# A minibinder against the helical face of the E9imm peptide

The binder covered a mostly helical surface of the E9imm peptide from Thermoactinomyces. A cluster of glutamates lay on one side, leucine and methionine formed a nonpolar middle, and a tyrosine and a tryptophan made an aromatic flank. A loop carrying a valine bordered the site.

Target sequence: MDKFIKSKEELIVTVRKLINVEFSEEEETEILSLLEKSVPDFKELMRLIYWSDNKLTPEEIVEKVLRYQPIIIPPPSDD

Starting binder, 68 residues: SNYPYSVEDVAGMLIHRQYIEYGPDFNEEEKEIALQLFLERAKRKGFPNVSVEEGRRLVEEAIAVVRQ

A model of the two together, with the target as the first chain:
């Protein structure tokens, strides 16, 4: 199971792909499930991507969503 | 499976896709096509009983957002 997105940079790339419609409809569904597990405020993420005036870059969107925890893009972990 | 998005999010995602893929022109024929696509997609994503009236409202709201 690919359990969650492990880095801020990977989150940014993923959000950019959503904004630019680089996923198929089925892939989009899977990616949204993955994002829900990977960010602290998934509903804010969805609002910023789809329901706000679209002046934010993928970087800005990810930064706004992560503001409730340190930017320690999941600890490098025990890998 | 149990996804955390709402029926409103389904509309937002669909209309965003239509805007990016086909441009910003949502004349009445395009709105009707978007509505039918929305109702079909909503059914597949766990919202099978969205009425035509509610679907049209959501599609028009999403269009207003992307046109900003």
């Amino acid at each position: 199971m690919d359990k969650f997105i492990k880095s801020k940079e990977e989150l940014i790339v993923t959000v950019r792909k959503l904004i630019n419609v680089e996923f198929s409809e089925e892939e989009e569904t899977e990616i949204l499930s993955l994002l829900e597990k990977s960010v602290p405020d998934f509903k804010e993420l969805m609002r910023l991507i789809y329901w706000s005036d679209n002046k934010l870059t993928p970087e800005e969107i990810v930064e706004k969503v992560l503001r409730y925890q340190p930017i320690i893009i999941p600890p490098p972990s025990d890998d | 499976s149990n996804y955390p998005y709402s029926v409103e999010d389904v509309a937002g995602m669909l209309i965003h896709r239509q805007y990016i893929e086909y441009g910003p022109d949502f004349n009445e024929e395009e709105k009707e096509i978007a509505l039918q696509l929305f109702l079909e997609r909503a059914k597949r994503k766990g919202f099978p009983n969205v009425s035509v009236e509610e679907g049209r409202r959501l599609v028009e709201e999403a269009i207003a957002v992307v046109r900003q």

In the starting model, the binder's first helix laid Met13 against target Leu32, Met46 and Tyr50. Its second helix faced target Glu25 and Thr29, its third met target Trp51, and its N-terminal loop placed Pro4 against target Glu36 and Phe42.

All structures, and all judgments of stronger, weaker or unchanged binding, came from computation rather than experiment. Each variant of the binder was compared with its parent, the best design up to that point.

## The valine loop

Mutating glutamate 21 to lysine, in the first helix, had a positive predicted effect. The glutamate had only grazed target Val21, whereas the lysine packed against it. A positive charge may also have suited this acidic target better. Lys21 was carried forward.

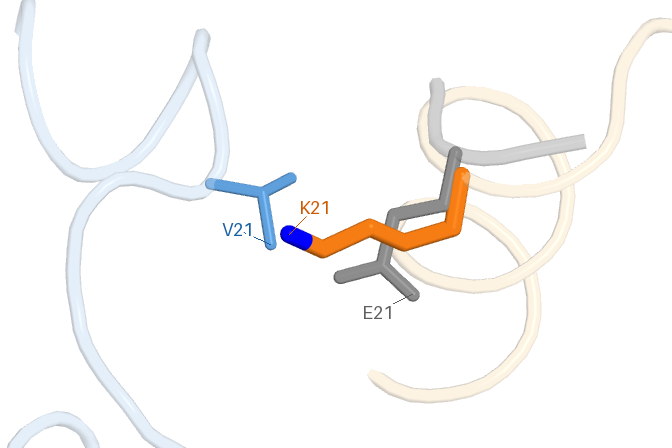
Glutamate 21 to lysine beside target Val21, with the old side chain in gray, the new one in orange and the target in blue. These views use one predicted model apiece and draw its polar contacts as dashes; the description keeps to bonds found in a majority of the models.

Next door, isoleucine 20 to lysine was computed to be unfavorable. The lysine still lay against target Val21 and added a hydrogen bond to the backbone of target Asn20, but this apparently did not make up for the fit of the branched isoleucine. The parent was retained.

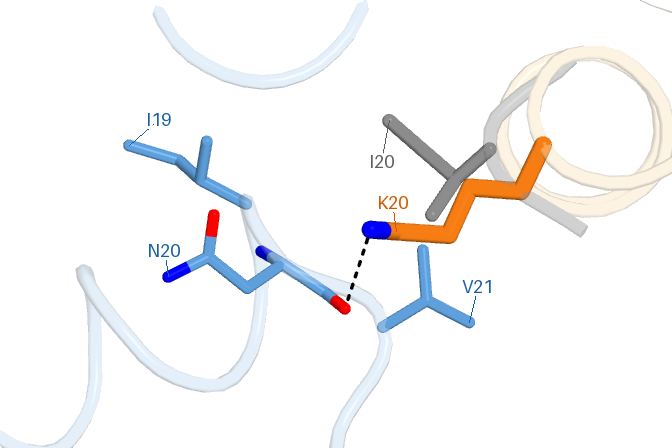
Isoleucine 20 to lysine, with target Ile19, Asn20 and Val21.

## The aromatic flank and the acidic patch

Glutamate 8 to arginine, early in the first helix, was computed to be favorable. Where the glutamate had scarcely reached target Trp51, the arginine rested on it, a common pairing for a long cationic side chain and an aromatic ring. Binder Asp9 also gained a hydrogen bond to that tryptophan. This variant became the parent.

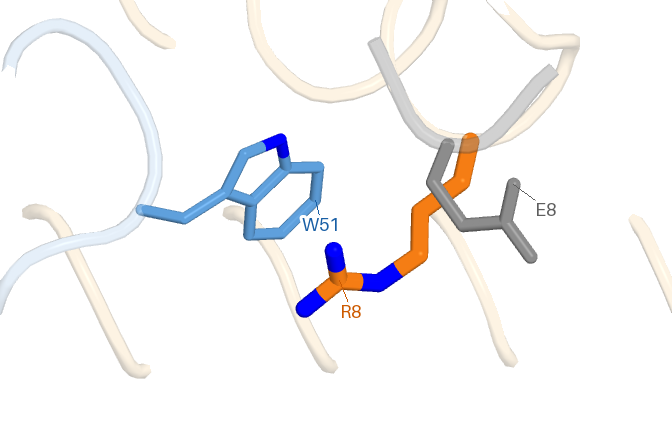
Glutamate 8 to arginine, beside target Trp51.

Glycine 12 to threonine in the first helix, together with arginine 41 to histidine in the second, had a strongly negative predicted effect. In the parent, Gly12 sat just within reach of target Tyr50 and Trp51, and Arg41 formed a salt bridge with target Glu25. The variant could not be placed reliably on the target. Crowding of the rings and loss of the charge pair were both plausible causes.

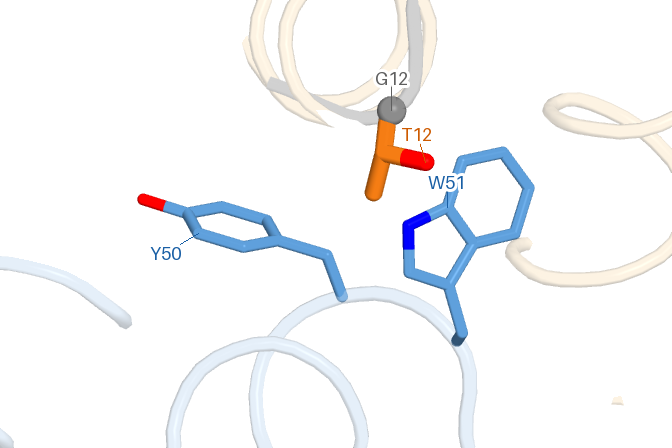
Glycine 12 to threonine, overlaid on the parent's pose near target Tyr50 and Trp51.

Changing arginine 17 to leucine, in the first helix, was computed to be highly unfavorable. The arginine had packed against target Val21, hydrogen-bonded to the backbone of target Phe23 and paired with target Glu28. Leucine could offer neither polar interaction, which probably explains why no dependable binding mode emerged.

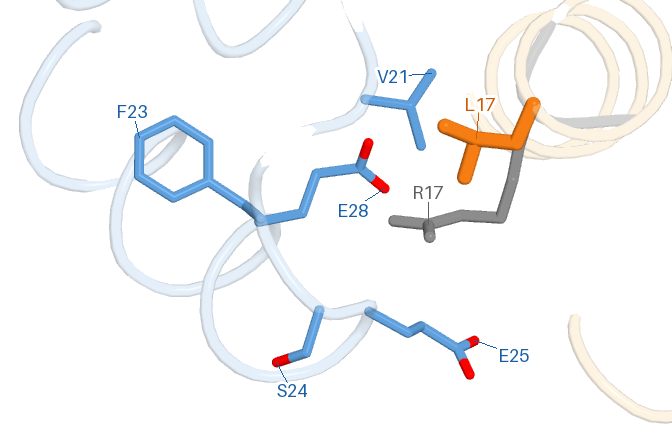
Arginine 17 to leucine, overlaid on the parent's pose with target Val21, Phe23, Ser24, Glu25 and Glu28.

In the third helix, the predicted effect of glutamate 61 to aspartate was neutral. Both acids packed against target Trp51, suggesting some latitude in length, although binder Asp9 lost its hydrogen bond to that ring. The parent kept Glu61.

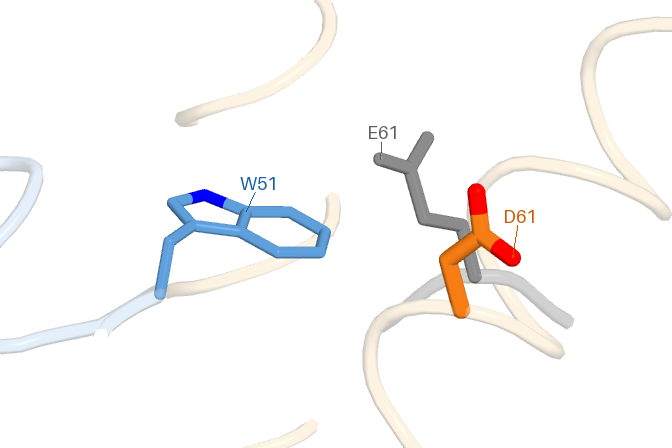
Glutamate 61 to aspartate, beside target Trp51.

## Packing around the valine and the rings

Pairing isoleucine 20 to leucine with alanine 62 to glutamate gave a large negative predicted effect. Binder Ile20 had covered target Val21, while Ala62, in the third helix, had sat against target Trp51. The modelled complex was too uncertain to show which mutation mattered.

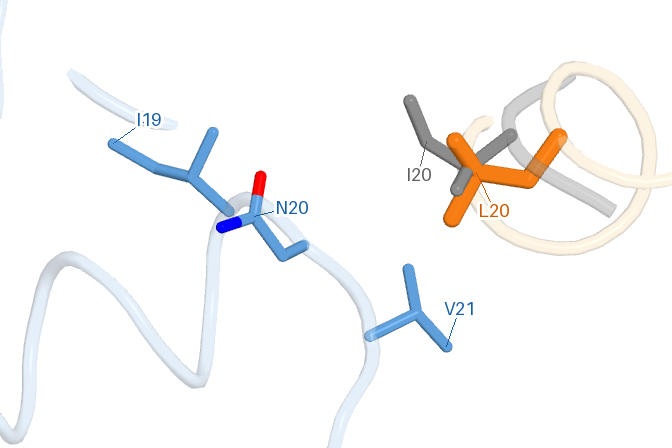
Isoleucine 20 to leucine, overlaid on the parent's pose with target Ile19, Asn20 and Val21.

On its own, isoleucine 20 to leucine was computed to be unfavorable. Leucine still touched target Val21, and binder Tyr5 gained packing and a hydrogen bond with target Thr29, so the contacts did not explain the loss. Side-chain shape may have mattered. The penalty was milder than for the pair, implying that Glu62 had added damage of its own.

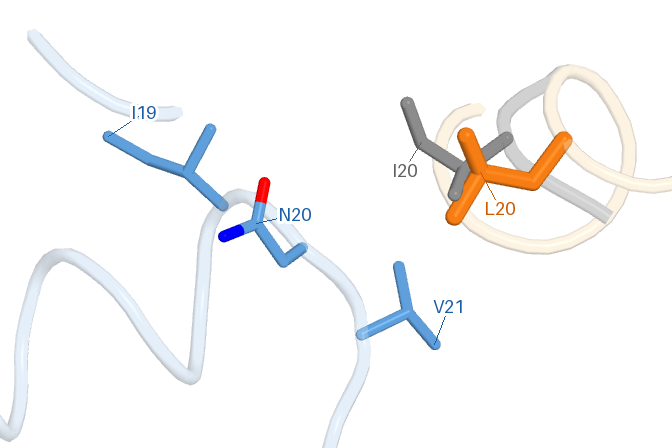
Isoleucine 20 to leucine, with target Ile19, Asn20 and Val21.

A first-helix variant combining arginine 8 to valine and histidine 16 to valine was computed to be very unfavorable. Arg8 had lain on target Trp51. His16 had packed against target Ile19 and Tyr50 and hydrogen-bonded to the backbone of that isoleucine, which a valine side chain cannot do. No trustworthy pose was obtained, and the cost could not be divided between the mutations.

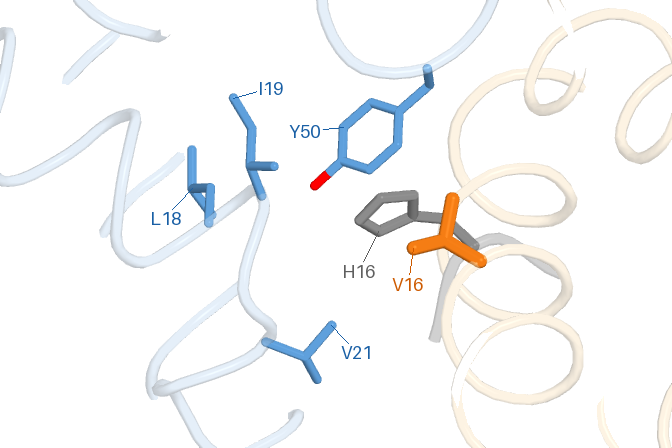
Histidine 16 to valine, overlaid on the parent's pose with target Leu18, Ile19, Val21 and Tyr50.

## The threonine edge and the central methionine

For tyrosine 3 to leucine in the N-terminal loop, made with lysine 45 to leucine in the second helix, the predicted effect was positive. Tyr3 had packed against target Thr29 and Lys45 had hydrogen-bonded to it, yet both leucines merely brushed it. Elsewhere, binder Tyr5 reached target Met46, binder Met13 reached target Glu28, and binder Arg41 gained a hydrogen bond to the backbone of target Glu25. The benefit may therefore have come indirectly, from better seating of other residues. Both leucines passed into the new parent.

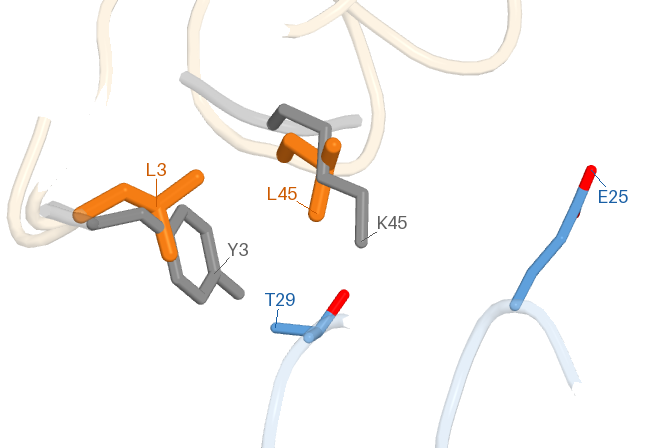
Lysine 45 to leucine and tyrosine 3 to leucine, with target Glu25 and Thr29.

Arginine 8 to lysine plus aspartate 9 to valine, both in the first helix, was computed to be strongly unfavorable. At position 8, packing on target Trp51 gave way to a hydrogen bond from the binder's backbone. Val9 kept the aspartate's contact with target Met46 but lost its bond to the tryptophan. Binder Leu58 now met that ring, and the N-terminal loop appeared to shift: Tyr5 traded target Leu32 for target Lys43, and Pro4 left target Glu36 and Phe42. The losses presumably outweighed the gains.

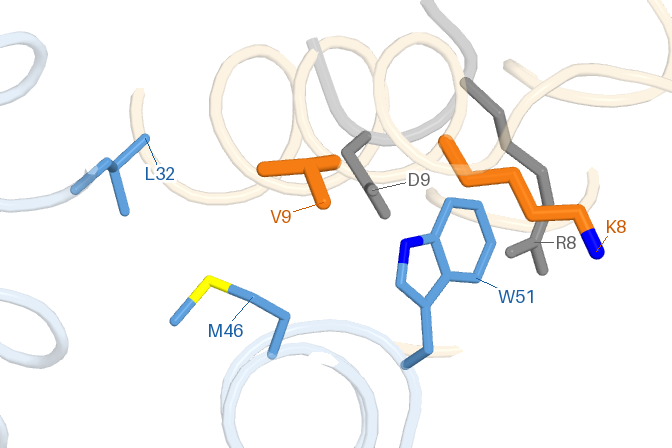
Aspartate 9 to valine and arginine 8 to lysine, with target Leu32, Met46 and Trp51.

When aspartate 9 to asparagine accompanied arginine 41 to serine, the predicted effect was sharply negative. In the parent, Asp9 engaged target Met46 and Trp51, while Arg41 hydrogen-bonded to target Thr29 and the backbone of target Glu25. The variant had no reliable placement, perhaps because both sides of the interface were disturbed at once.

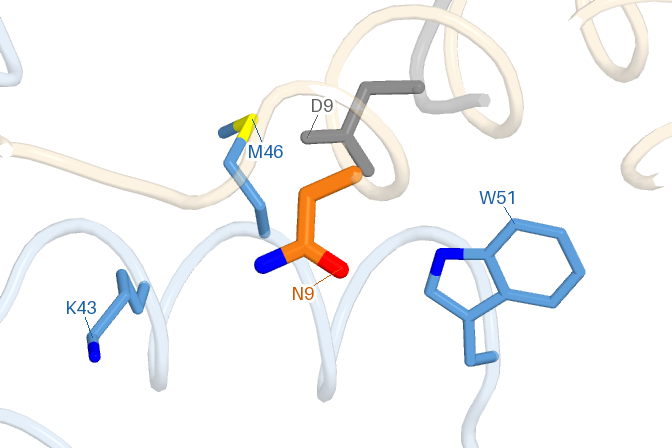
Aspartate 9 to asparagine, with target Lys43, Met46 and Trp51.

## Around the rim of the site

Isoleucine 20 to arginine had a negative predicted effect. The arginine kept the contact with target Val21 and extended to target Asn20, and binder Arg17 gained a hydrogen bond to the backbone of target Ser24. These additions did not account for the result. Taken with lysine and leucine, it suggested a preference for isoleucine's compact, beta-branched shape.

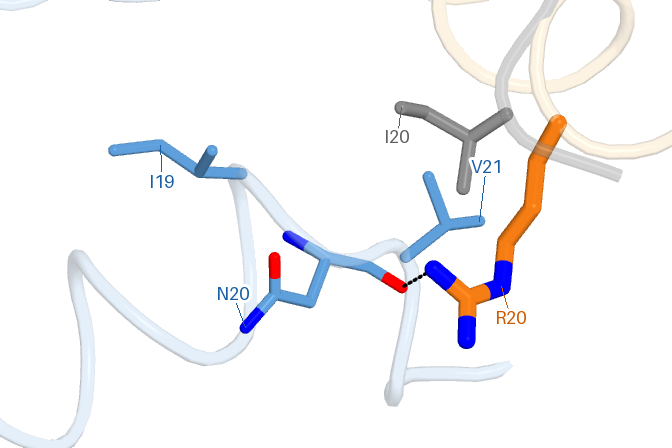
Isoleucine 20 to arginine, with target Ile19, Asn20 and Val21.

The third-helix mutation alanine 62 to aspartate was computed to be highly unfavorable. The alanine's methyl group had rested on target Trp51, and with aspartate no convincing complex was modelled. Pressing a carboxylate against the ring would probably strip it of water without compensation, consistent with the earlier variant containing Glu62.

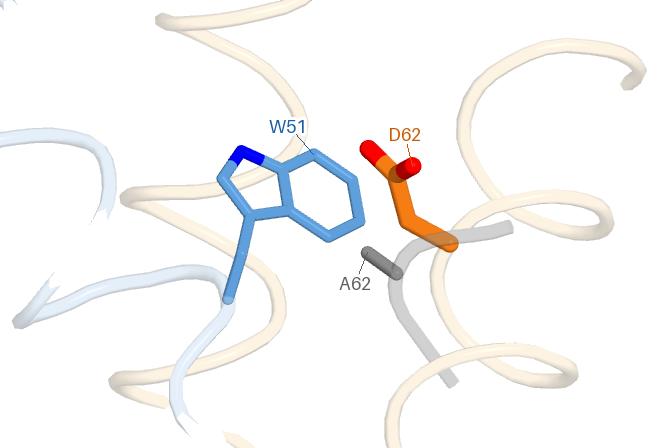
Alanine 62 to aspartate, beside target Trp51.

In the second helix, arginine 41 to isoleucine produced a large negative predicted effect. The hydrogen bonds to target Glu25 and Thr29 disappeared, and the binder adopted a different pose, with Ile41 against target Leu32. The arginine had probably helped set the binder's position on the acidic patch.

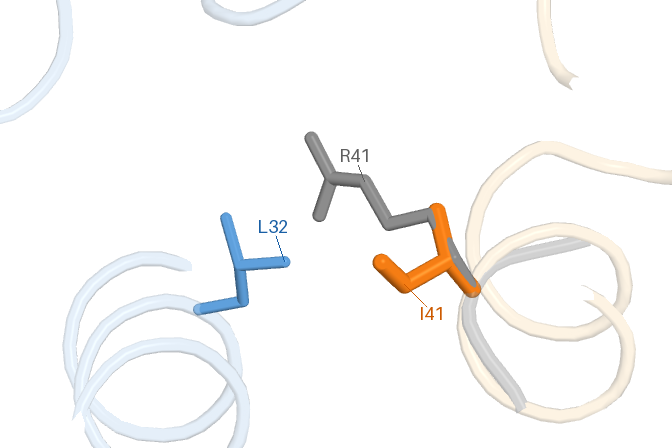
Arginine 41 to isoleucine near target Leu32, with the parent overlaid on the variant's pose.

Together, arginine 8 to valine and the third-helix mutation valine 65 to leucine were computed to be unfavorable. Both positions still packed against target Trp51, and Val8 bonded to it through its own backbone. Leu65 also reached target Ser52 and Asp53, and binder Lys21 regained packing on target Val21. However, binder Asp9 lost its hydrogen bond to the tryptophan, binder Arg41 lost its bond to the backbone of target Glu25, and binder Gln68 left target Asp53. Either mutation could have caused this exchange.

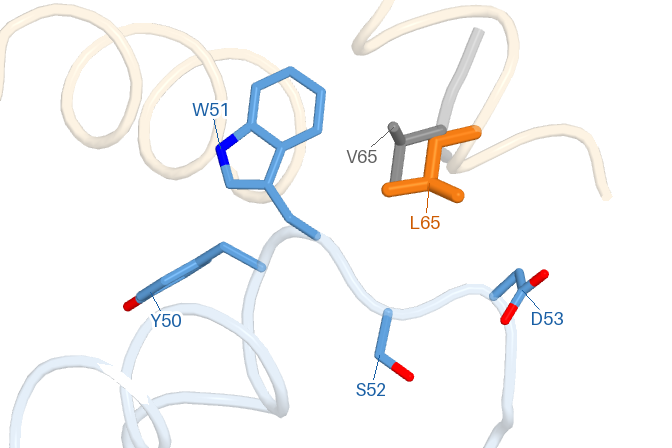
Valine 65 to leucine, with target Tyr50, Trp51, Ser52 and Asp53.

Valine 65 to isoleucine left predicted binding essentially unchanged. Both beta-branched side chains lay against target Trp51, and the extra carbon found no new partner. Val65 stayed.

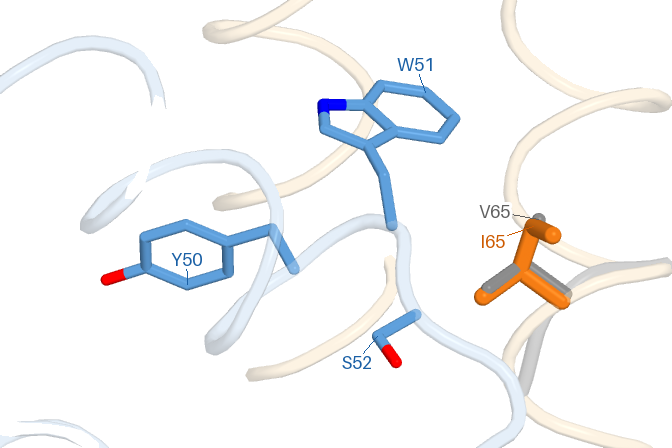
Valine 65 to isoleucine, with target Tyr50, Trp51 and Ser52.

## Polar contacts on either side

As a single mutation, arginine 41 to serine was computed to be very unfavorable. Serine, presumably too short to reach target Glu25 and Thr29, made no persistent contact. Binder Tyr5 also left target Met46, and binder Asp9 lost its hydrogen bond to target Trp51, although the backbone of binder Arg8 gained one. Ser41 alone thus carried a large penalty, leaving the role of Asn9 in the earlier pair unresolved.

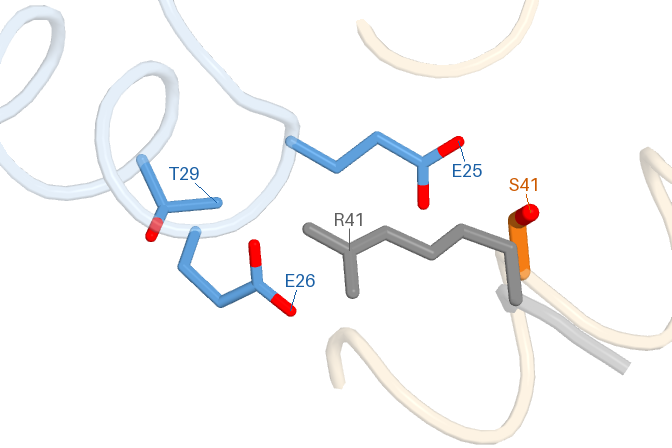
Arginine 41 to serine, with target Glu25, Glu26 and Thr29.

The predicted effect of aspartate 9 to leucine was strongly negative. Leucine kept the contact with target Met46 and added target Tyr50, but could not hydrogen-bond to target Trp51, which bonded to the backbone of binder Arg8 instead. Binder Pro4 again left target Glu36 and Phe42, and binder Tyr5 moved from target Leu32 to target Lys43. The resemblance to the Val9 variant suggested that a nonpolar residue here displaced the N-terminal loop.

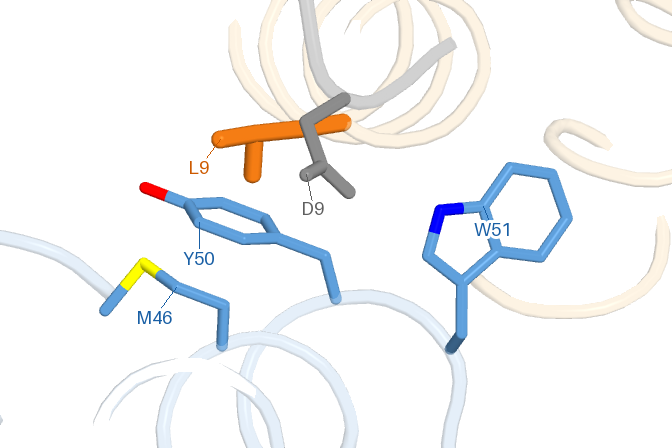
Aspartate 9 to leucine, with target Met46, Tyr50 and Trp51.

## The whole interface

The best design in the series combined glutamate 21 to lysine, glutamate 8 to arginine, tyrosine 3 to leucine and lysine 45 to leucine. It was computed to be far more favorable than the start, and its interface was modelled with confidence.

Its sequence: SNLPYSVRDVAGMLIHRQYIKYGPDFNEEEKEIALQLFLERAKRLGFPNVSVEEGRRLVEEAIAVVRQ

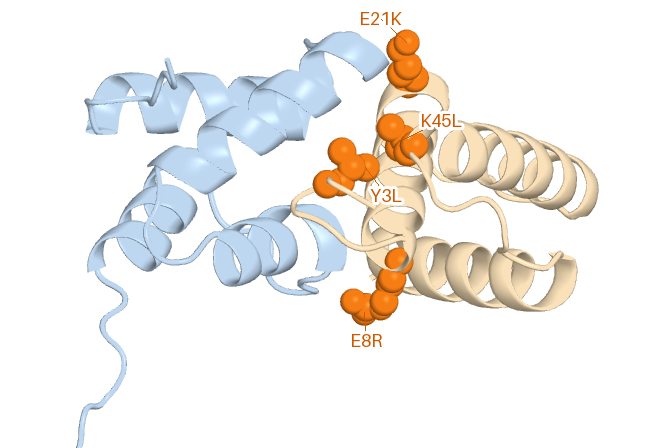
The final complex, with the target in pale blue, the binder in pale orange and the side chains that differ from the start as orange spheres.

The predictions favored a nonpolar center with specific polar contacts on either side. Binder Met13, Tyr5 and Pro4 covered target Leu32, Phe42 and Met46, though none was mutated. The acidic patch called for long, cationic hydrogen-bond donors, with binder Arg17 at target Phe23 and Glu28 and binder Arg41 at target Glu25 and Thr29. Target Trp51 was best served by arginine at binder position 8, a hydrogen-bonding aspartate at 9 and a small alanine at 62, while either acid at 61 and valine or isoleucine at 65 were tolerated. Beside target Val21, the preferred binder residues were Ile20 and Lys21. Leucines at binder positions 3 and 45 were favored as a pair, and Gly12 and His16 seemed prudent to keep, although each was changed only alongside another mutation.

The predictions argued against replacing binder Arg17 or Arg41, making position 9 nonpolar, putting an acid at 62, or exchanging Ile20 for leucine or a long basic residue, even where the model showed new contacts.